# Designing a minibinder against an Aha1-like domain from Acidobacteriota

The target is an Acidobacteriota protein containing an Activator of Hsp90 ATPase homologue 1/2-like C-terminal domain; the sequence used may cover just one domain.

Target sequence: MCKTITQKVRFRAAPSAVYDLLVSATDEIGRRFRMGEGSGIVVDLAPATRVVRAWREADYPEGVFSMAAFTLRPTETGAELTLTHRGVPKALIPRTEERWRRDYWEPMKRTLTAAASG

Starting binder, 88 residues: MKIEEIQNLKAALYSPKSEKDLEKAVKKIVKVAKSASKEDKELLFFFIDDFLFSKEDISSPHKEIIYKKLKELIKALDLPEEYKEYLE

This is the structural model for those sequences.
Amino acid sequence: MCKTITQKVRFRAAPSAVYDLLVSATDEIGRRFRMGEGSGIVVDLAPATRVVRAWREADYPEGVFSMAAFTLRPTETGAELTLTHRGVPKALIPRTEERWRRDYWEPMKRTLTAAASG
Amino acid sequence: MKIEEIQNLKAALYSPKSEKDLEKAVKKIVKVAKSASKEDKELLFFFIDDFLFSKEDISSPHKEIIYKKLKELIKALDLPEEYKEYLE
């Protein structure tokens, strides 16, 4: 049984702005996607609110998917993103936790801060 | 399977107007699954798996009936065994 990765991150930007960084214009429920090291199927899209991806990476065992769910809520200063990523192969959990923070949340904060300084 | 159909199923499961409406939504998912392509069955599996994980506030009798029917549907999709580990 795999453990669930849960991370909460706050942004000084509206939920819609955060959502637009998580979703490409071509994403559509039921379609294949590629996002960084991940690929799979888009399971749910609710604008400014929720993205769910059936997610696998190249070194996952054949046929194995995890579920990466991103939820957004407004805060007084912007938005809070909650990542719930379940079903990640046990050995890959530490790198996956680090990668979300390093390659996604940190760069997204920089992008959204730069946009807001206009 | 059409995006509008998926969105209608989502709305019916997440914000049902009554127990009867929720039962209708489950029956509709079963009907869609019976004629679904391989790709659509895979999408339905992940959709159901996400719903089961995310929905915690359904009343006890309501919840048990829904979970039973959705688990039966998962088995009917004839997907590889590894997909079943996401039913928890």

The site spans several strands and neighbouring loops. Target I41, V43, V52, A54, F65 and M67 form a hydrophobic surface, with charged target D44, R50 and R86 nearby. The starting binder meets it mainly through helix 3, supported by helices 1 and 5. Below, residues belong to the binder unless attributed to the target.

All structures and effects on binding are a prediction model's presumably reasonable guesses, not measurements. Each design is made from the template, meaning the best design so far.

## Design 1: F to T at position 46, F to E at position 53, Y to I at position 86

This triple mutant is far less likely to bind, by the model. In the template, F46 on helix 3 lies against target I41, V43, A54, F65 and M67, while F53 meets target T84 and R86, and Y86 hydrogen-bonds to the backbone of target F65. The variant cannot be placed reliably. Losing so much aromatic surface is a plausible cause, though no single mutation can be blamed.

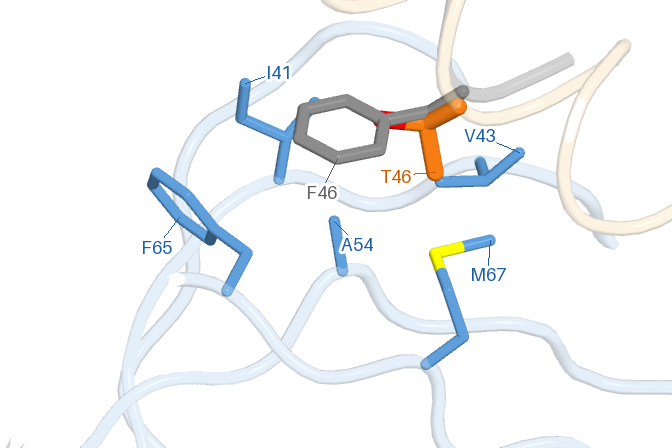
F to T at position 46, overlaid on the template's pose by target I41, V43, A54, F65 and M67, with the old side chain gray, the new orange and target residues blue. Here and below, any dashes link polar atoms that lie close in one sampled model; the text counts only contacts that most of the models share.

## Design 2: F to A at position 46, Y to S at position 83

The modelled interface deteriorates sharply. Of the phenylalanine's partners, A46 reaches only target M67. On helix 5, S83 hydrogen-bonds to the backbone of target G63, where tyrosine had no stable contact, and the binder shifts. Alanine probably leaves the hydrophobic patch underfilled, although its effect is not isolated.

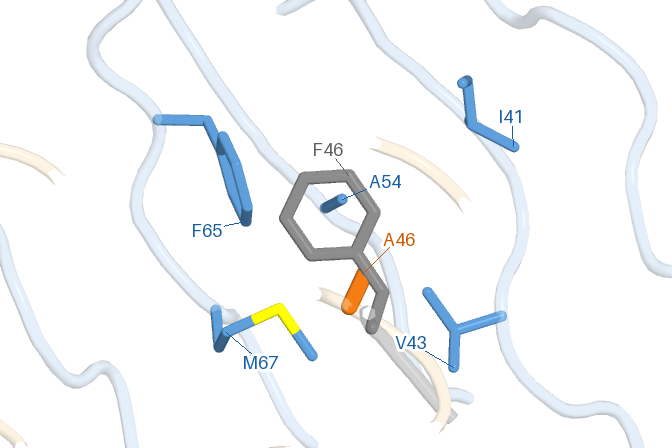
F to A at position 46, with target I41, V43, A54, F65 and M67.

## Design 3: I to S at position 3

Serine here leaves predicted binding about the same, and the template stays. I3 on helix 1 rests against target E28, which S3 only grazes, suggesting that this loop contact contributes little.

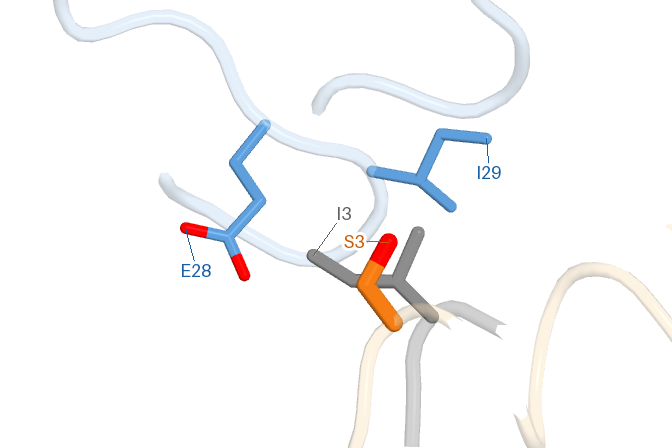
I to S at position 3, beside target E28 and I29.

## Design 4: D to Y at position 50

Tyrosine is predicted to destabilize the complex. D50 on helix 3 forms a salt bridge with target R50 and touches target V52, though it lies near the like-charged target D44. Y50 lies against target R50, V52 and A69, but the added surface apparently cannot replace the charge pair.

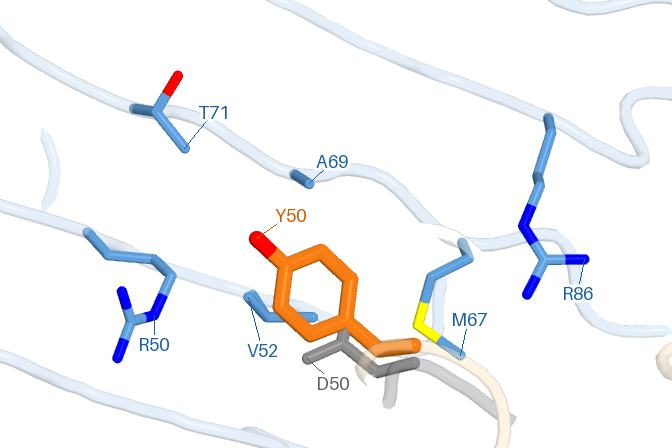
D to Y at position 50, with target R50, V52 and A69.

## Design 5: Y to W at position 14, F to H at position 53

The modelled interface improves, and this design becomes the template. W14 on helix 1 brushes target R50, whereas tyrosine had no lasting contact. H53 stays against target R86 but leaves target T84. Elsewhere, Y83 gains contact with target F65, and D49 loses its backbone hydrogen bond to target R86. These changes neither clearly explain the gain nor single out either mutation.

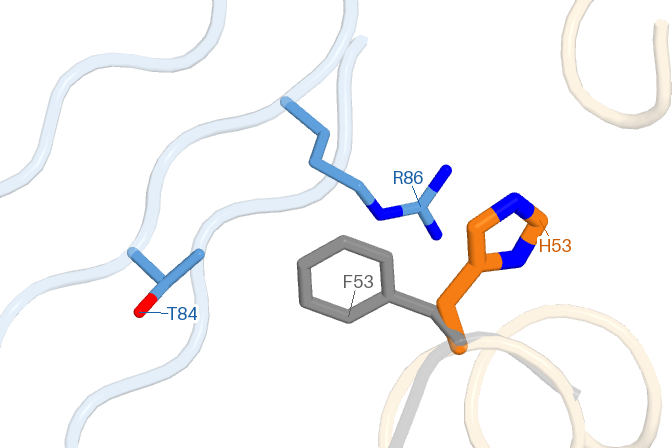
F to H at position 53, beside target T84 and R86.

## Design 6: I to F at position 6

With phenylalanine, the model makes binding less likely. Both side chains reach from helix 1 to target I29, so the contacts do not explain the decline.

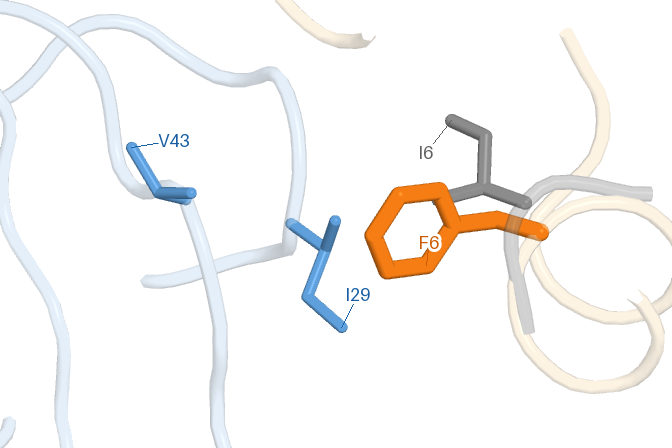
I to F at position 6, with target I29 and V43.

## Design 7: K to L at position 10

Leucine is predicted to destabilize the complex severely. K10 on helix 1 forms a salt bridge with target D44, whereas L10 finds no stable partner. F47 gains contact with target I29 and V43 as I6 leaves target I29. The charge pair probably anchors helix 1 in a way that a hydrophobic side chain cannot.

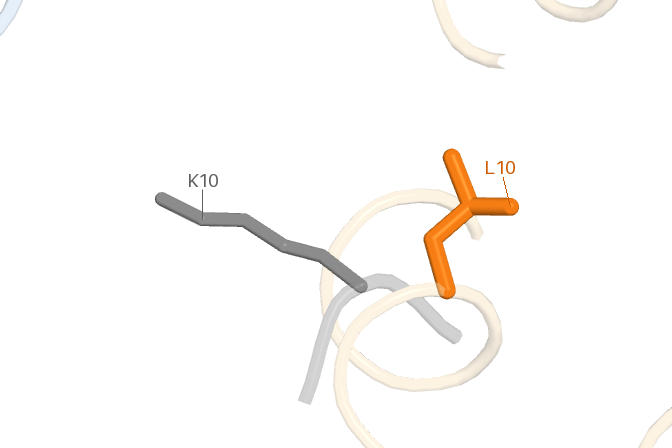
K to L at position 10, with the old binder overlaid on the new pose and no target residue near enough to draw.

## Design 8: D to N at position 50

The modelled interface deteriorates with asparagine. N50 touches target V43 and V52, but the salt bridge to target R50 disappears, as does the hydrogen bond from S54 to that arginine. Asparagine is about the size of aspartate but neutral, so this result, like design 4, suggests that the charge matters.

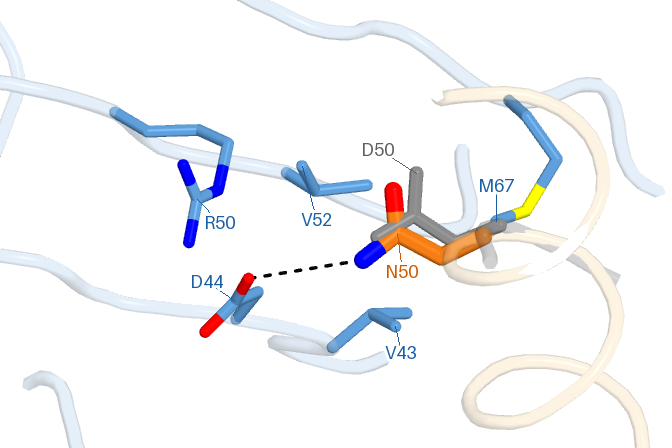
D to N at position 50, with target V43, D44, R50 and V52.

## Design 9: K to L at position 10, D to E at position 50

By the model, this pair makes binding far less likely. The template has salt bridges to target D44 and R50 from these positions, while the variant has no dependable placement. L10 is already very damaging alone, so this says little about whether glutamate can replace D50.

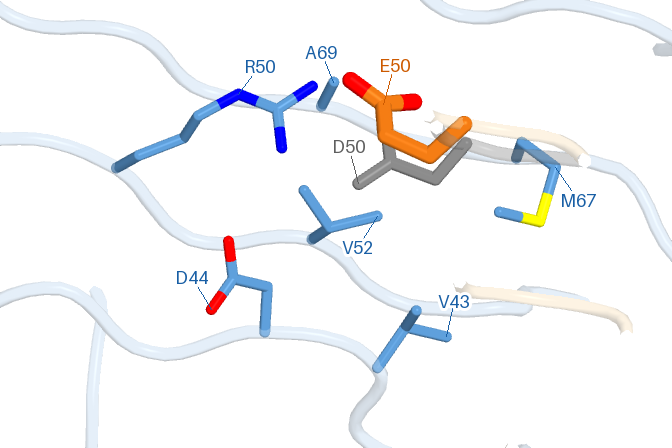
D to E at position 50, overlaid on the template's pose near target D44, R50 and V52.

## Design 10: E to Q at position 42

Glutamine is predicted to stabilize the complex and is carried forward. E42 on helix 3 only skims target R32 and I41, while Q42 hydrogen-bonds to the backbone of target G63 and lies against target F65. Unlike a carboxylate, an amide can donate a hydrogen bond to a backbone carbonyl, which may explain the gain. The binder also shifts, moving I3 from target I29 to target G30 and R31.

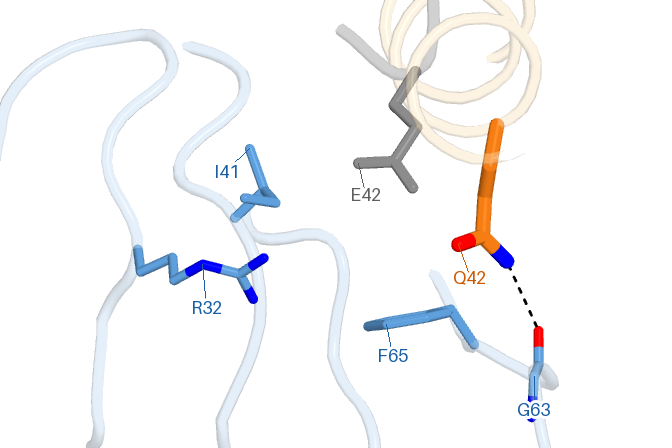
E to Q at position 42, with target R32, I41, G63 and F65.

## Design 11: D to L at position 49

The leucine variant is more likely to bind, by the model, and becomes the template. This helix 3 position trades a salt bridge with target R86 for contact with target M67, and E39 gains a salt bridge with target R32. Covering the methionine may be worth more than the old charge pair, whose partners water can solvate instead.

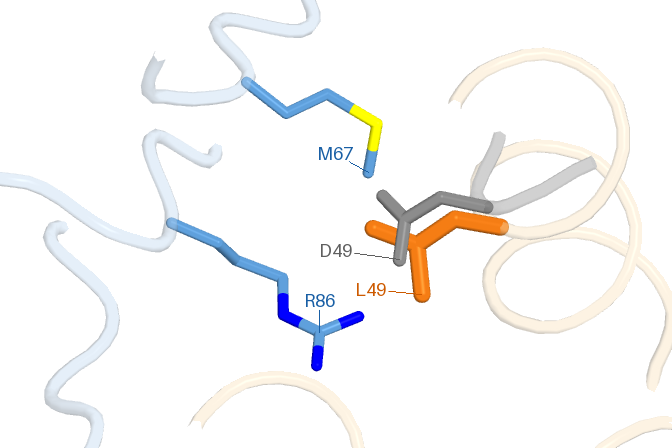
D to L at position 49, beside target M67 and R86.

## Design 12: K to R at position 2, E to I at position 82, E to A at position 85

Together these mutations are predicted to destabilize the complex greatly. R2 loses the lysine's faint contact with target R31. On helix 5, I82 still meets target V64, but A85 gives up target M1 and C2. Helix 3 also loses contacts, including the bond from Q42 to target G63. Any of the mutations could be responsible.

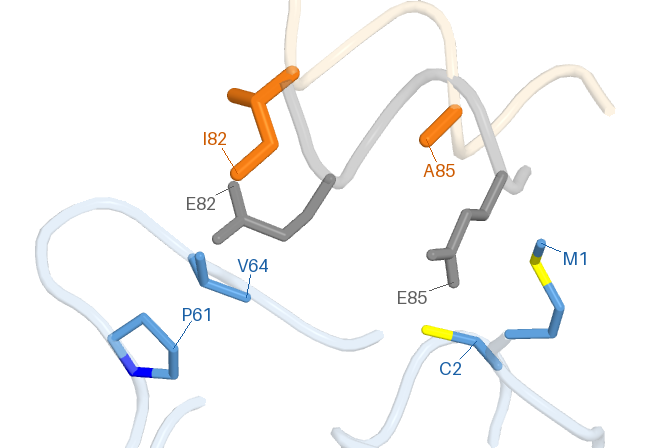
E to I at position 82 and E to A at position 85, with target M1, C2, P61 and V64.

## Design 13: K to N at position 10, E to K at position 39, E to R at position 85

The modelled interface deteriorates badly. N10 loses the salt bridge with target D44. K39 on helix 3 loses the one with target R32 and instead hydrogen-bonds to the backbone of target G30. R85 keeps target C2 but leaves target M1, and Q42 lets go of target G63 and F65. The broken charge pairs are plausible contributors.

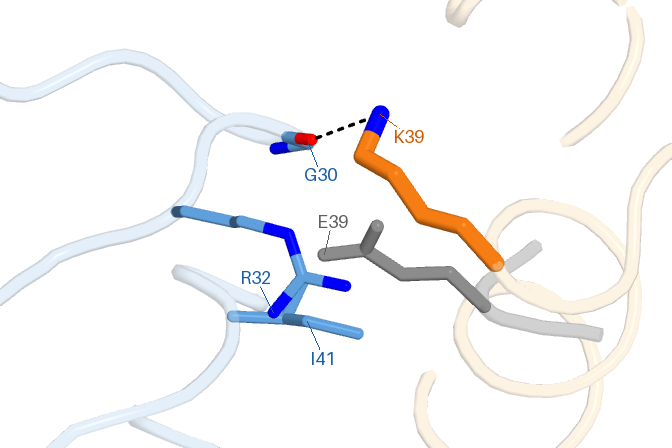
E to K at position 39, with target G30, R32 and I41.

## Design 14: K to M at position 10, L to A at position 49, E to F at position 85

Binding becomes much less likely in the model. M10 loses target D44, and A49 scarcely reaches target M67, which leucine covered. F85 spreads over target C2, K3, R86 and G87, where glutamate met target M1 and C2. That broader contact does not rescue the design, consistent with a need for K10.

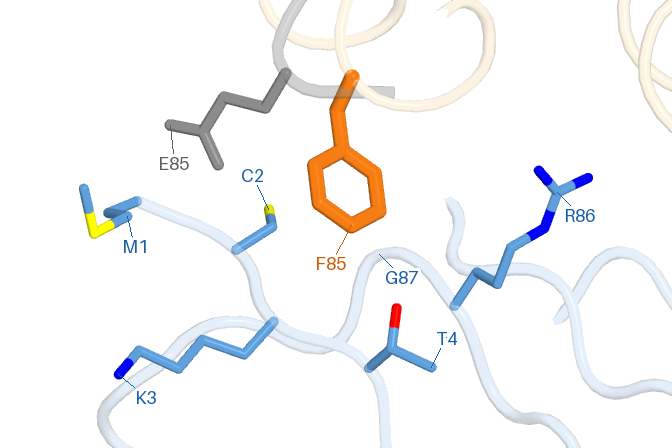
E to F at position 85, with target M1, C2, K3, R86 and G87.

## Design 15: E to H at position 39

Histidine is predicted to destabilize the complex strongly. H39 stays against target R32 and I41 and adds a hydrogen bond to the backbone of target G30, but the salt bridge is gone. Q42 also parts from target G63 and F65, so some of the cost may arise further along helix 3.

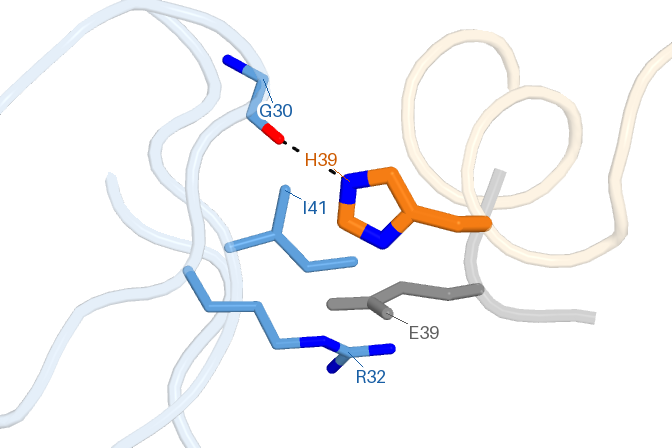
E to H at position 39, with target G30, R32 and I41.

## Design 16: E to H at position 82

Here the modelled interface deteriorates steeply. H82 keeps the contact with target V64 and adds a hydrogen bond to the backbone of target G87. However, E39 loses its close fit against target R32 and I41, and Q42 its bond to target G63. These distant losses may outweigh the local gain.

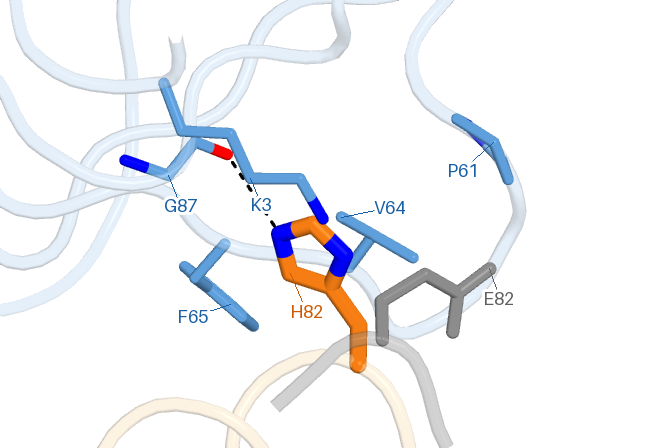
E to H at position 82, with target V64, F65 and G87.

## Design 17: Y to M at position 86

Predicted binding is essentially unchanged with methionine, so the template keeps tyrosine. M86 on helix 5 still lies against target R86 and G87 but lacks the hydrogen bonds to the backbone of target F65, M67 and R86. Filling this space seems to matter more than those bonds.

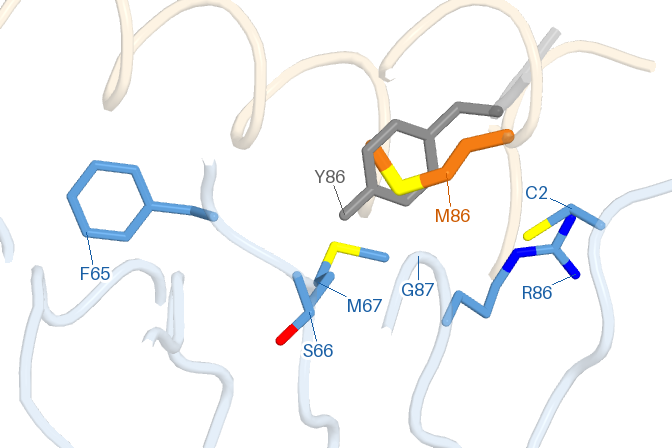
Y to M at position 86, with target F65, M67, R86 and G87.

## Design 18: K to S at position 2, E to H at position 39, L to M at position 73

This combination is predicted to stabilize the complex and becomes the template. S2 drops a marginal contact with target R31, and position 73 on helix 4 has no stable target contact before or after. H39 again exchanges the salt bridge with target R32 for a hydrogen bond to the backbone of target G30. This time Q42 keeps its contacts, and E88 bonds to the backbone of target M1.

Since H39 alone fares much worse, S2, M73 or both appear to change its effect. Their contacts do not reveal how.

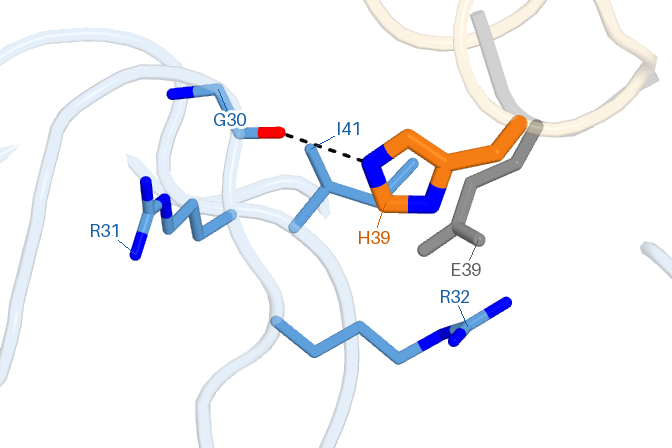
E to H at position 39, with target G30, R31, R32 and I41.

## Design 19: W to D at position 14

The aspartate variant is about as likely to bind, by the model, and is not kept. W14 only brushes target R50, while D14 sits near the like-charged target D44, and I3 leaves target E28. Tolerance of so different a side chain suggests that position 14 is peripheral.

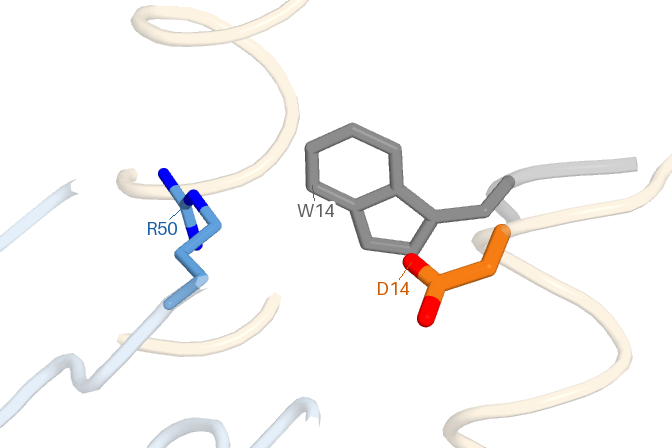
W to D at position 14, near target R50.

## The final design

Design 18 is the best overall and is far more likely to bind than the starting binder, by the model, with a confidently predicted interface. Its mutated residues are S2, W14, H39, Q42, L49, H53 and M73.

Final sequence: MSIEEIQNLKAALWSPKSEKDLEKAVKKIVKVAKSASKHDKQLLFFFILDFLHSKEDISSPHKEIIYKKLKEMIKALDLPEEYKEYLE

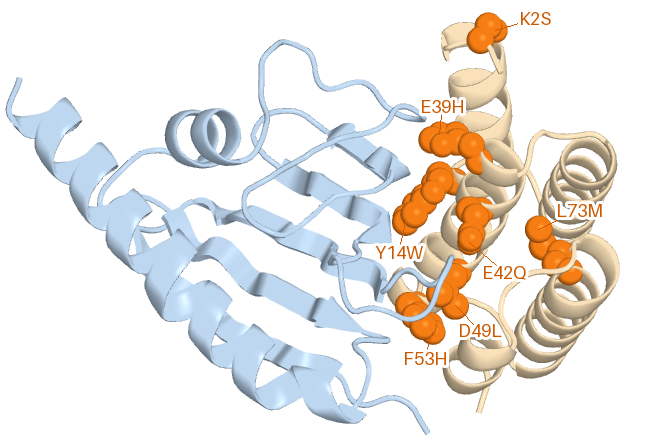
The final complex, with the target pale blue, the binder pale orange and side chains that differ from the start as orange spheres.

## What the target wants from a binder

The predictions favor hydrophobic side chains in the middle of helix 3: a large one such as F46 over target V43, A54, F65 and M67, and leucine at position 49 against target M67. Alongside them, they favor a positive K10 for target D44 and a negative D50 for target R50, which S54 also hydrogen-bonds.

An amide at position 42 is favored for the backbone of target G63, and several of the poorest designs lose that bond. H53 meets target R86 in the final model, though its contribution is not isolated. Helix 5 covers target V64, R86 and G87, with tyrosine or methionine serving about equally at position 86. Positions 3 and 14 appear tolerant.

The predictions argue against removing the charge at position 10 or 50, placing phenylalanine at position 6 or histidine at position 82, and probably shrinking F46. At position 39, they favor glutamate facing target R32 over histidine introduced alone; histidine comes out ahead only in the design that also carries S2 and M73.